A helical minibinder against a Bacillaceae STAS domain protein

Our starting design was a 70-residue minibinder that laid two helices against a helical face of its target, a STAS domain-containing protein from Bacillaceae.

Target sequence: MGKLYDITLQDEKDTVYVKVSGFIKEEDAKVYLSEFQTMVNTINPSSYKLIVDAREQEPVEKKVMGDIIAVLNLYLRAKFKKLVIVNPNSEILKKQVENCVKEVNFKGTFVGSLEEAYNL

Starting binder: NEEEGVLRIFKVFVDAVQRLKRKVKKAAKAGDKKAARRYRKKLRKVKRGFAAFLRQNGPTLRRALRKASQ

Predicted structure:
Amino acid sequence: MGKLYDITLQDEKDTVYVKVSGFIKEEDAKVYLSEFQTMVNTINPSSYKLIVDAREQEPVEKKVMGDIIAVLNLYLRAKFKKLVIVNPNSEILKKQVENCVKEVNFKGTFVGSLEEAYNL
Amino acid sequence: NEEEGVLRIFKVFVDAVQRLKRKVKKAAKAGDKKAARRYRKKLRKVKRGFAAFLRQNGPTLRRALRKASQ
Repeated sequence: MGKLYDITLQDEKDTVYVKVSGFIKEEDAKVYLSEFQTMVNTINPSSYKLIVDAREQEPVEKKVMGDIIAVLNLYLRAKFKKLVIVNPNSEILKKQVENCVKEVNFKGTFVGSLEEAYNL
Repeated sequence: NEEEGVLRIFKVFVDAVQRLKRKVKKAAKAGDKKAARRYRKKLRKVKRGFAAFLRQNGPTLRRALRKASQ
């Protein structure tokens, strides 16, 4: 039942909300990349804030790191009005994401709570 | 840089399509109809996103691919 990720278009808040939960495998990341790109093409991203809620996401295997880098590049290229990541609760994943952020020179804003993300 | 980021995304899409095509063929050859259906569904999703990506990033990607072929 529970999804590993869910992409929600919150038009009333001019926000794309993504929640990622659990252990994302290589194939999941690739399907996610596709679903995100497909969704972004249905809107003008410069009118939306992107919130990626990673609080419940668990660490990934090394082979998934390249897929994460591609996803971060996709987020950056979409040119959202604001690009906000809610930090993982997992310290291991947080380190993995920090390494990917360095590689991409990712310029999104990281916050500690969903409330902060919406208030930006 | 912009071109480098687009190439990384492109390569992930190409890899995804190739891997899923192989998984569909392998499952079909093994008679595993449930796995074949599952992989075909994922392949359709990935192809859709790849087409969407290409529409959004055409000029940048074409430029990046020309440089890579030199």

Along the binder's first helix, Ile9, Val12 and Phe13 covered a largely nonpolar target patch around Leu33, Ala70 and Leu74. Along the second, Val46, Ala52 and Phe53 rested on the target's Val31, Asn41 and Gln37, respectively. Salt bridges ringed the site, among them binder Glu2 to target Arg77, binder Arg8 to target Glu103, and binder Lys42 to target Glu27.

All the structures and effects I describe came from computation, and none from experiment. Each new design was made from, and compared with, the best one so far, which I call the working design.

1. With K42Y, the binder's predicted affinity fell sharply. Lys42, on the second helix, had lain against the target's Glu27 and Val31 while pairing with the Glu27 charge. Tyrosine only grazed target Asn44, and binder Val12 and Asp15 lost contacts too, so removing the charge may have unsettled the wider interface.

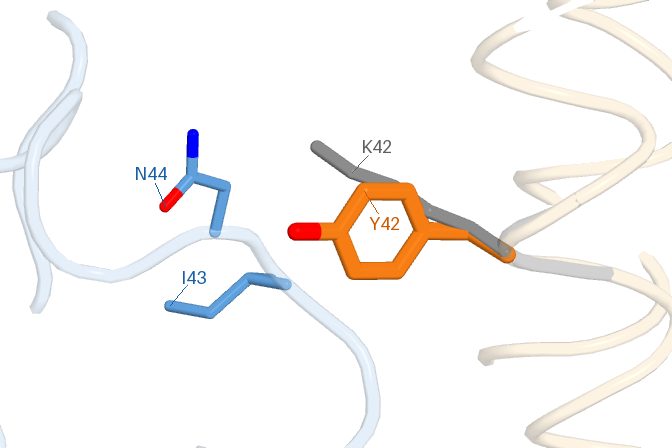
K42Y near target Ile43 and Asn44, with the old binder laid onto the new pose, the old side chain gray, the new one orange and target residues blue. In every panel, a dashed line is a polar contact in that particular model; the description keeps to bonds found in a majority of the models.

2. The F53L variant showed much poorer predicted binding. Phe53 had rested on the target's Gln37, and with leucine there the binder could not be placed reliably. Perhaps the broad ring filled a space that leucine could not, although there were no new contacts to check that against.

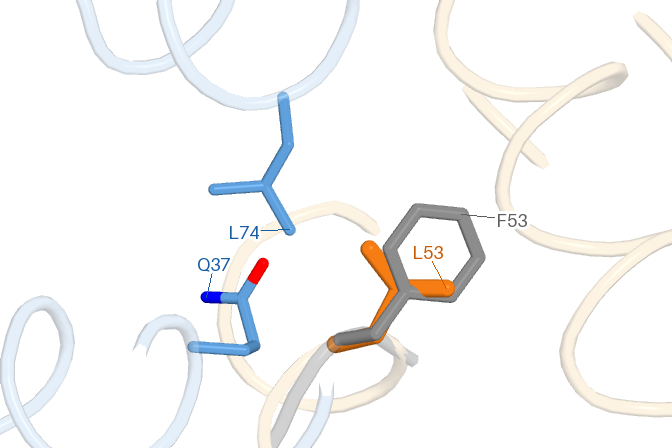
F53L with target Gln37 and Leu74.

3. The way I see it, R8A with F13T was a large predicted loss for binding. Arg8 had lain on target Ile69 and paired with Glu103, while Phe13 had covered target Leu33 and Ser34. Both first-helix side chains shrank, no trustworthy pose emerged, and I could not divide the blame between them.

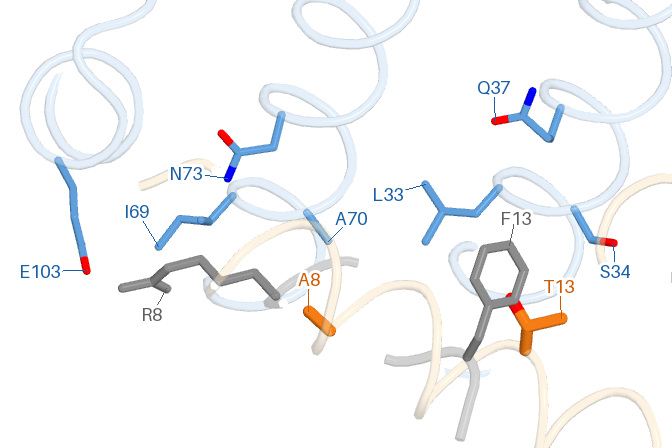
R8A and F13T amid target Leu33, Ser34, Ile69 and Glu103.

4. Through F13Y alone, the modelled affinity dropped steeply. The change added just a hydroxyl to the ring that had sat on target Leu33 and Ser34, yet the binding mode became uncertain. My inference was that this spot had little room for a polar tip, or no partner for one.

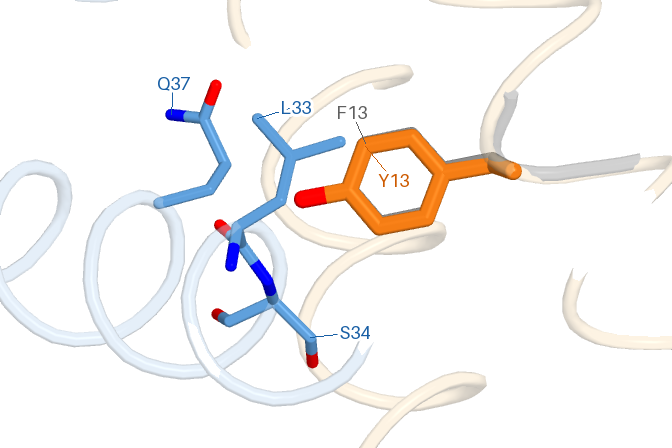
F13Y laid onto the earlier pose, beside target Leu33, Ser34 and Gln37.

5. The variant carrying R8E and L20Q showed far weaker computed binding. Glutamate put a negative charge where Arg8 had paired with target Glu103, and glutamine replaced a leucine that had leaned on target Glu27. The model settled on no dependable arrangement. Charge repulsion was plausible, but either change could have contributed.

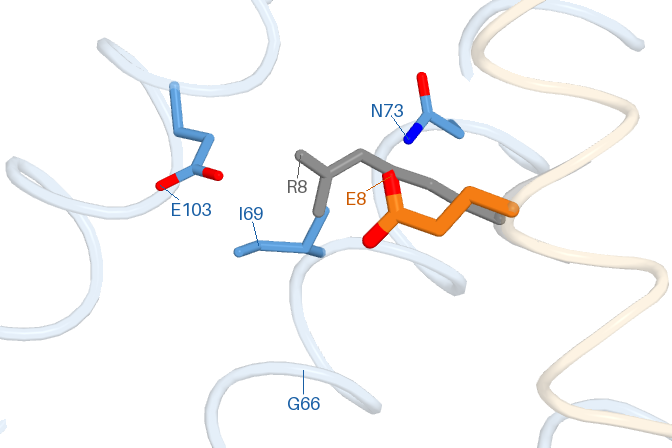
R8E laid onto the earlier pose, near target Ile69, Asn73 and Glu103.

6. I read R8H as a loss for predicted binding. The binder took up a different pose, in which His8 touched and hydrogen-bonded to target Glu35, away from Ile69 and Glu103. Histidine is shorter than arginine and mostly uncharged, which suggested that reach and positive charge had helped hold the original orientation.

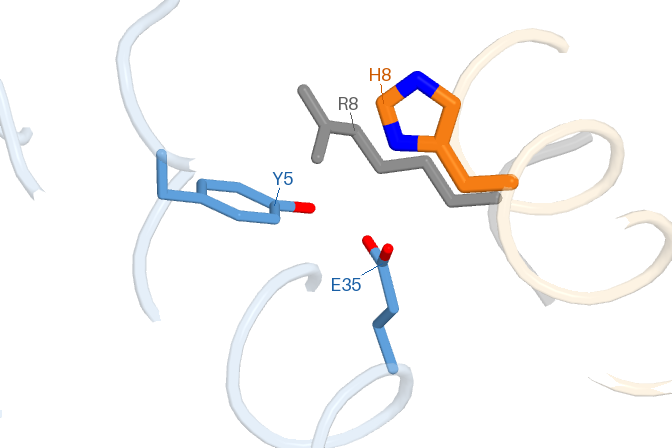
R8H near target Tyr5 and Glu35, with the old binder laid onto the new pose.

7. When the binder was modified through K42A, its expected affinity fell a long way. Alanine gave up the salt bridge to target Glu27 and hardly reached Val31. Binder Gln56 gained a hydrogen bond to target Asn41, while binder Gly49 lost its backbone bond to target Ser34. Neither a small nor a bulky neutral residue had stood in for lysine.

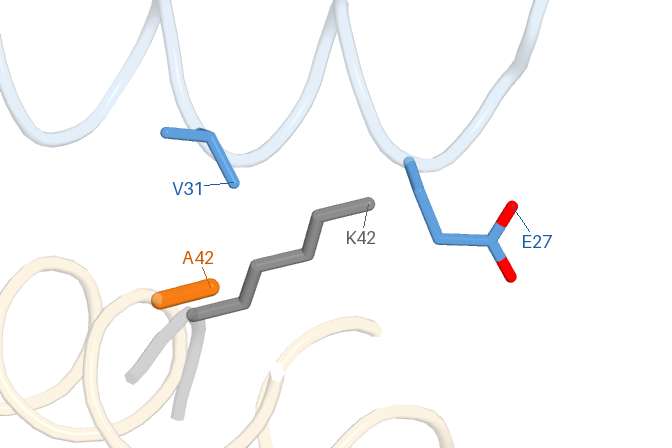
K42A opposite target Glu27 and Val31.

8. The V12Y variant showed much worse binding in the prediction. Val12 had nestled among the target's Lys30, Leu33 and Ala70, and the tyrosine version found no convincing pose. I suspected that the ring was simply too large for that space.

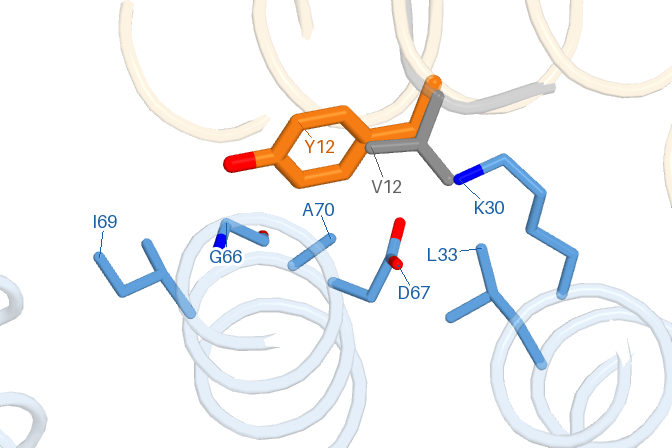
V12Y laid onto the earlier pose, among target Lys30, Leu33, Asp67 and Ala70.

9. To my eye, Y39H with K42Y was a heavy loss for modelled binding. Binder position 39 only brushed target Glu27, before and after. This time Tyr42 did lie against target Glu27 and Val31, as lysine had, but it could form no salt bridge. That missing charge pair was common to every replacement of Lys42 and seemed the likeliest cause. The starting binder was still the working design.

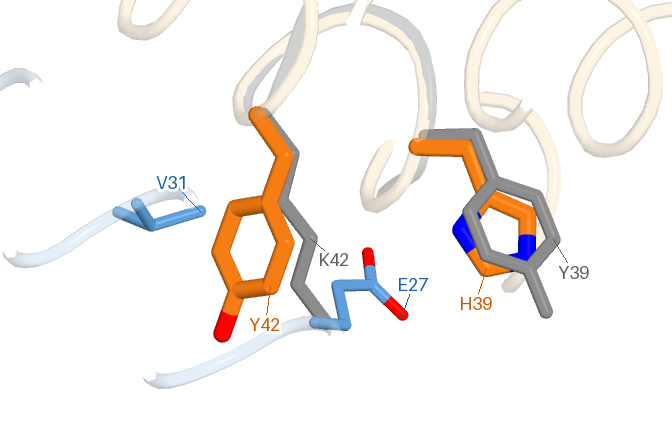
Y39H and K42Y facing target Glu27 and Val31.

10. Through A52L, the binder's predicted affinity rose. Ala52, on the second helix, had touched target Asn41 and made a backbone hydrogen bond to it. Leucine lost that bond but spread across both Thr38 and Asn41. Polar residues offer carbon surface too, and covering more of it probably explained the gain. This became the working design.

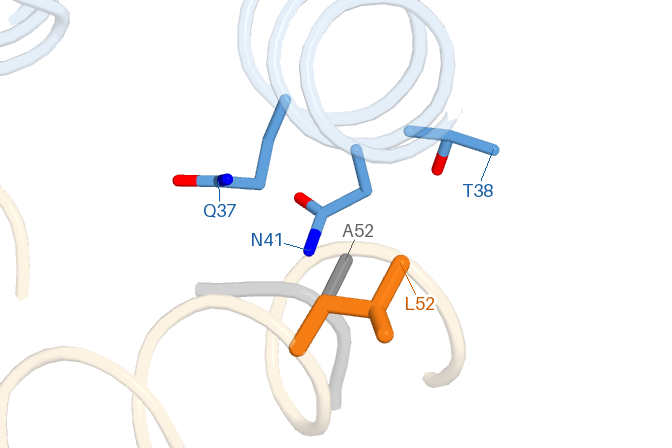
A52L against target Gln37, Thr38 and Asn41.

11. The variant combining R19M and N57D showed better computed binding. Arg19 had paired with target Glu26 and touched Lys30, whereas the flexible, neutral methionine lay across Glu26, Glu27 and Lys30. At position 57, aspartate turned a hydrogen bond with target Arg77 into a salt bridge. Nearby, binder Val12 traded target Lys30 for Asp67, and binder Asp15 no longer sat close to the like charge of target Glu26. This design alone could not apportion the credit, and both changes joined A52L in the working design.

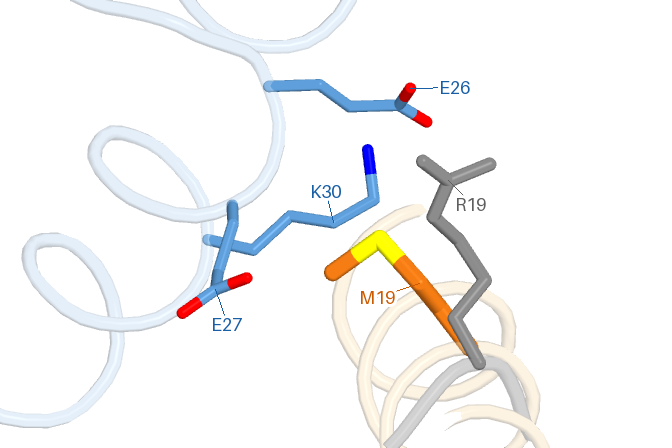
R19M alongside target Glu26, Glu27 and Lys30.

12. As I see it, F13L was a non-event for predicted binding. Leucine covered target Leu33 and Ser34 as phenylalanine had. Binder Lys45 and Gly49 lost their backbone bonds to target Ser34, while binder Arg48 gained contact with target Thr38. Position 13 therefore seemed to need nonpolar bulk, though not necessarily a ring. The working design kept Phe13.

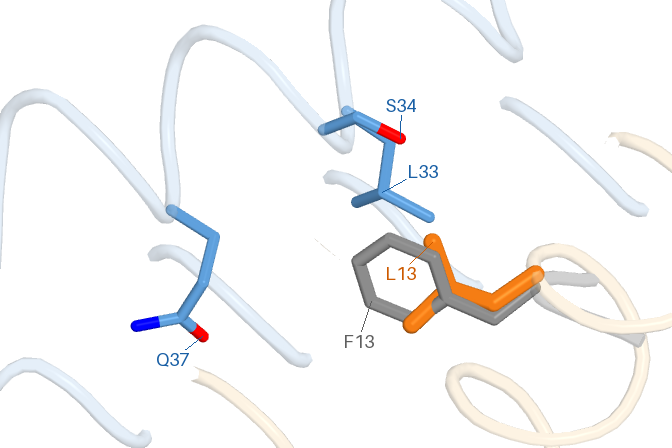
F13L over target Leu33, Ser34 and Gln37.

13. With E2K and L20F together, the modelled affinity held steady. Lys2 gave up the salt bridge to target Arg77 and scarcely touched it. Phe20 reached target Glu27 and Val31, where leucine had by now only skimmed Glu27, but binder Val46 lost its hold on Val31. The ring may just have exchanged one contact for another. Neither change was kept.

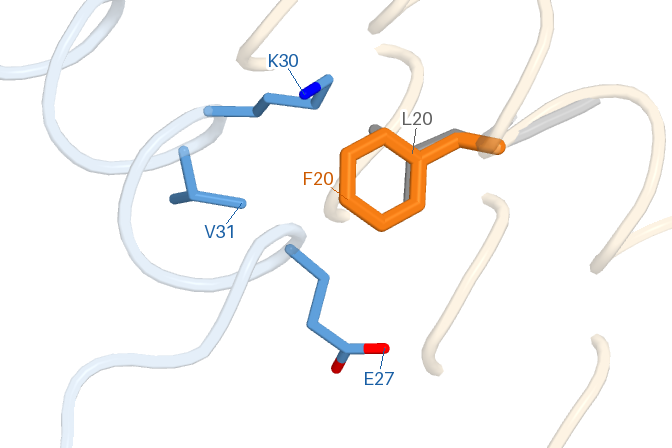
L20F near target Glu27, Lys30 and Val31.

14. The F50Y and L52Y variant showed essentially unchanged predicted binding. Binder position 50 made no lasting contact with the target as either residue, and Tyr52 covered target Thr38 and Asn41 as leucine had. Binder Phe13 picked up target Gln37, while contacts elsewhere with target Asp67 and Ser34 slipped. Position 52 apparently had room for a ring, but the working design stayed as it was.

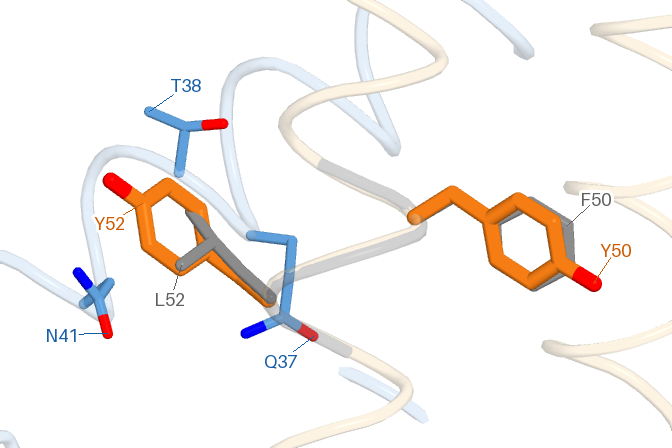
F50Y and L52Y with target Gln37, Thr38 and Asn41.

15. I took M19E to be a loss for computed binding. Methionine had lain over target Glu26, Glu27 and Lys30, and glutamate kept no stable contact at all. Binder Val12 also moved from target Asp67 back to Lys30. The two target glutamates presumably repelled the new negative charge, and Met19 stayed.

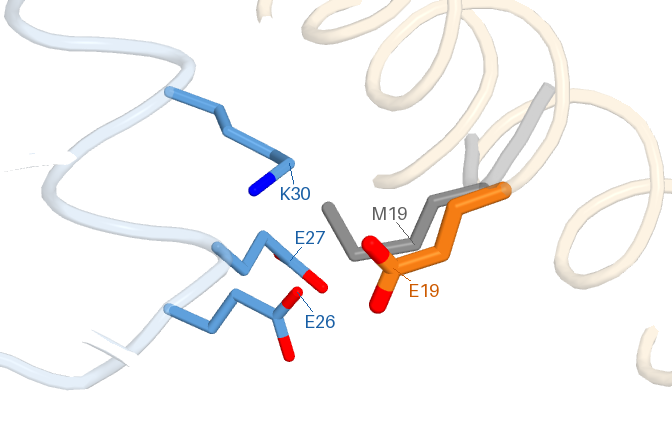
M19E opposite target Glu26, Glu27 and Lys30.

16. Through E2Q, the binder lost a charge, and its expected affinity held steady. Glu2 had rested on target Arg77 and formed a salt bridge with it, while glutamine made only glancing contact. As the design with E2K had hinted, this bridge near the end of the chain seemed dispensable, perhaps because it was exposed to water. The change was not adopted.

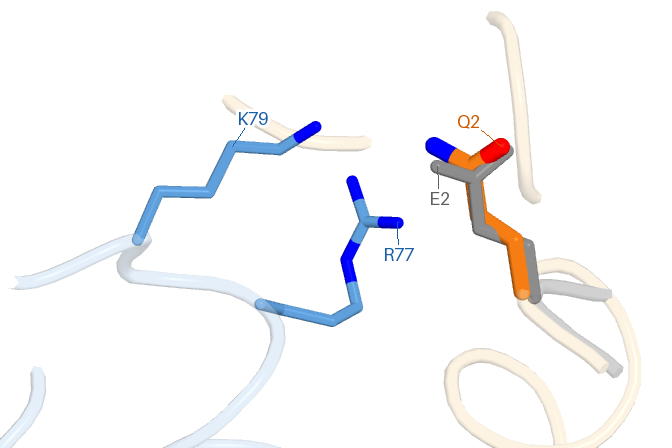
E2Q near target Arg77 and Lys79.

17. The D57N variant showed about the same predicted binding. Restoring asparagine turned the salt bridge with target Arg77 back into a hydrogen bond, and binder Arg8 made closer contact with target Glu103. Because this undid N57D at no apparent cost, it pointed to R19M as the main source of their shared gain. The working design retained Asp57.

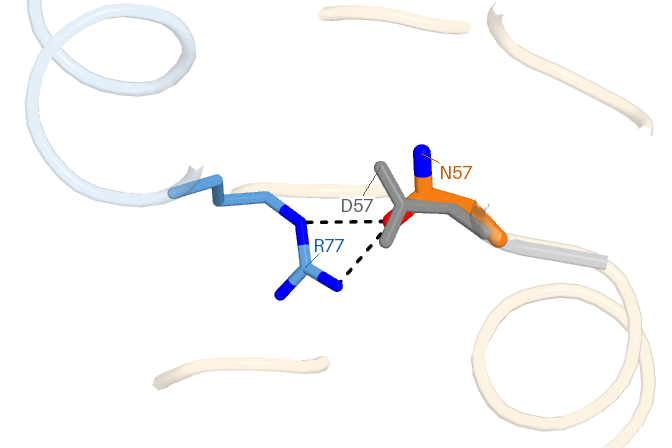
D57N beside target Arg77.

The best design overall carried R19M, A52L and N57D. It had a confidently modelled interface and was predicted to bind far better than the starting binder.

Final binder: NEEEGVLRIFKVFVDAVQMLKRKVKKAAKAGDKKAARRYRKKLRKVKRGFALFLRQDGPTLRRALRKASQ

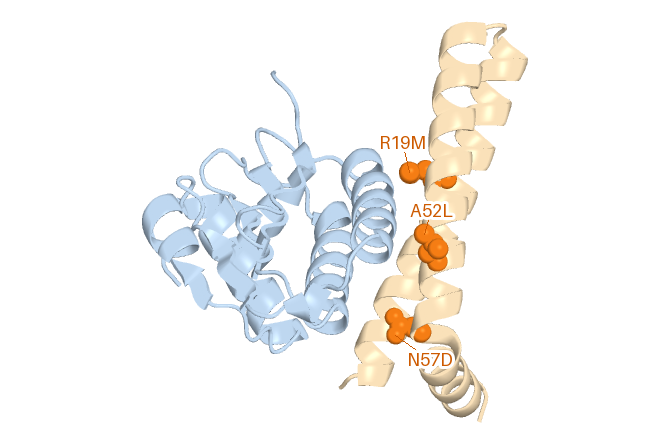
The final complex, with the target pale blue, the binder pale orange and the side chains that differ from the start as orange spheres.

So what did this target want from a binder? At the centre, the predictions favored a close nonpolar fit: a compact valine at binder position 12, phenylalanine or leucine at 13 over target Leu33 and Ser34, and phenylalanine at 53 against target Gln37. Binder Ile9 also lay in this core, though it was never varied. Around it, they favored long, positively charged side chains, with binder Lys42 meeting target Glu27 and binder Arg8 meeting target Glu103.

The predicted gains came from covering more surface at the edges, with leucine at binder position 52 over target Thr38 and Asn41, and methionine at 19 across target Glu26, Glu27 and Lys30. Individual salt bridges to target Arg77, from binder position 2 or 57, mattered little. The predictions argued against tyrosine at binder positions 12 and 13, leucine at 53, glutamate at 19, and giving up the positive charge at 8 or 42.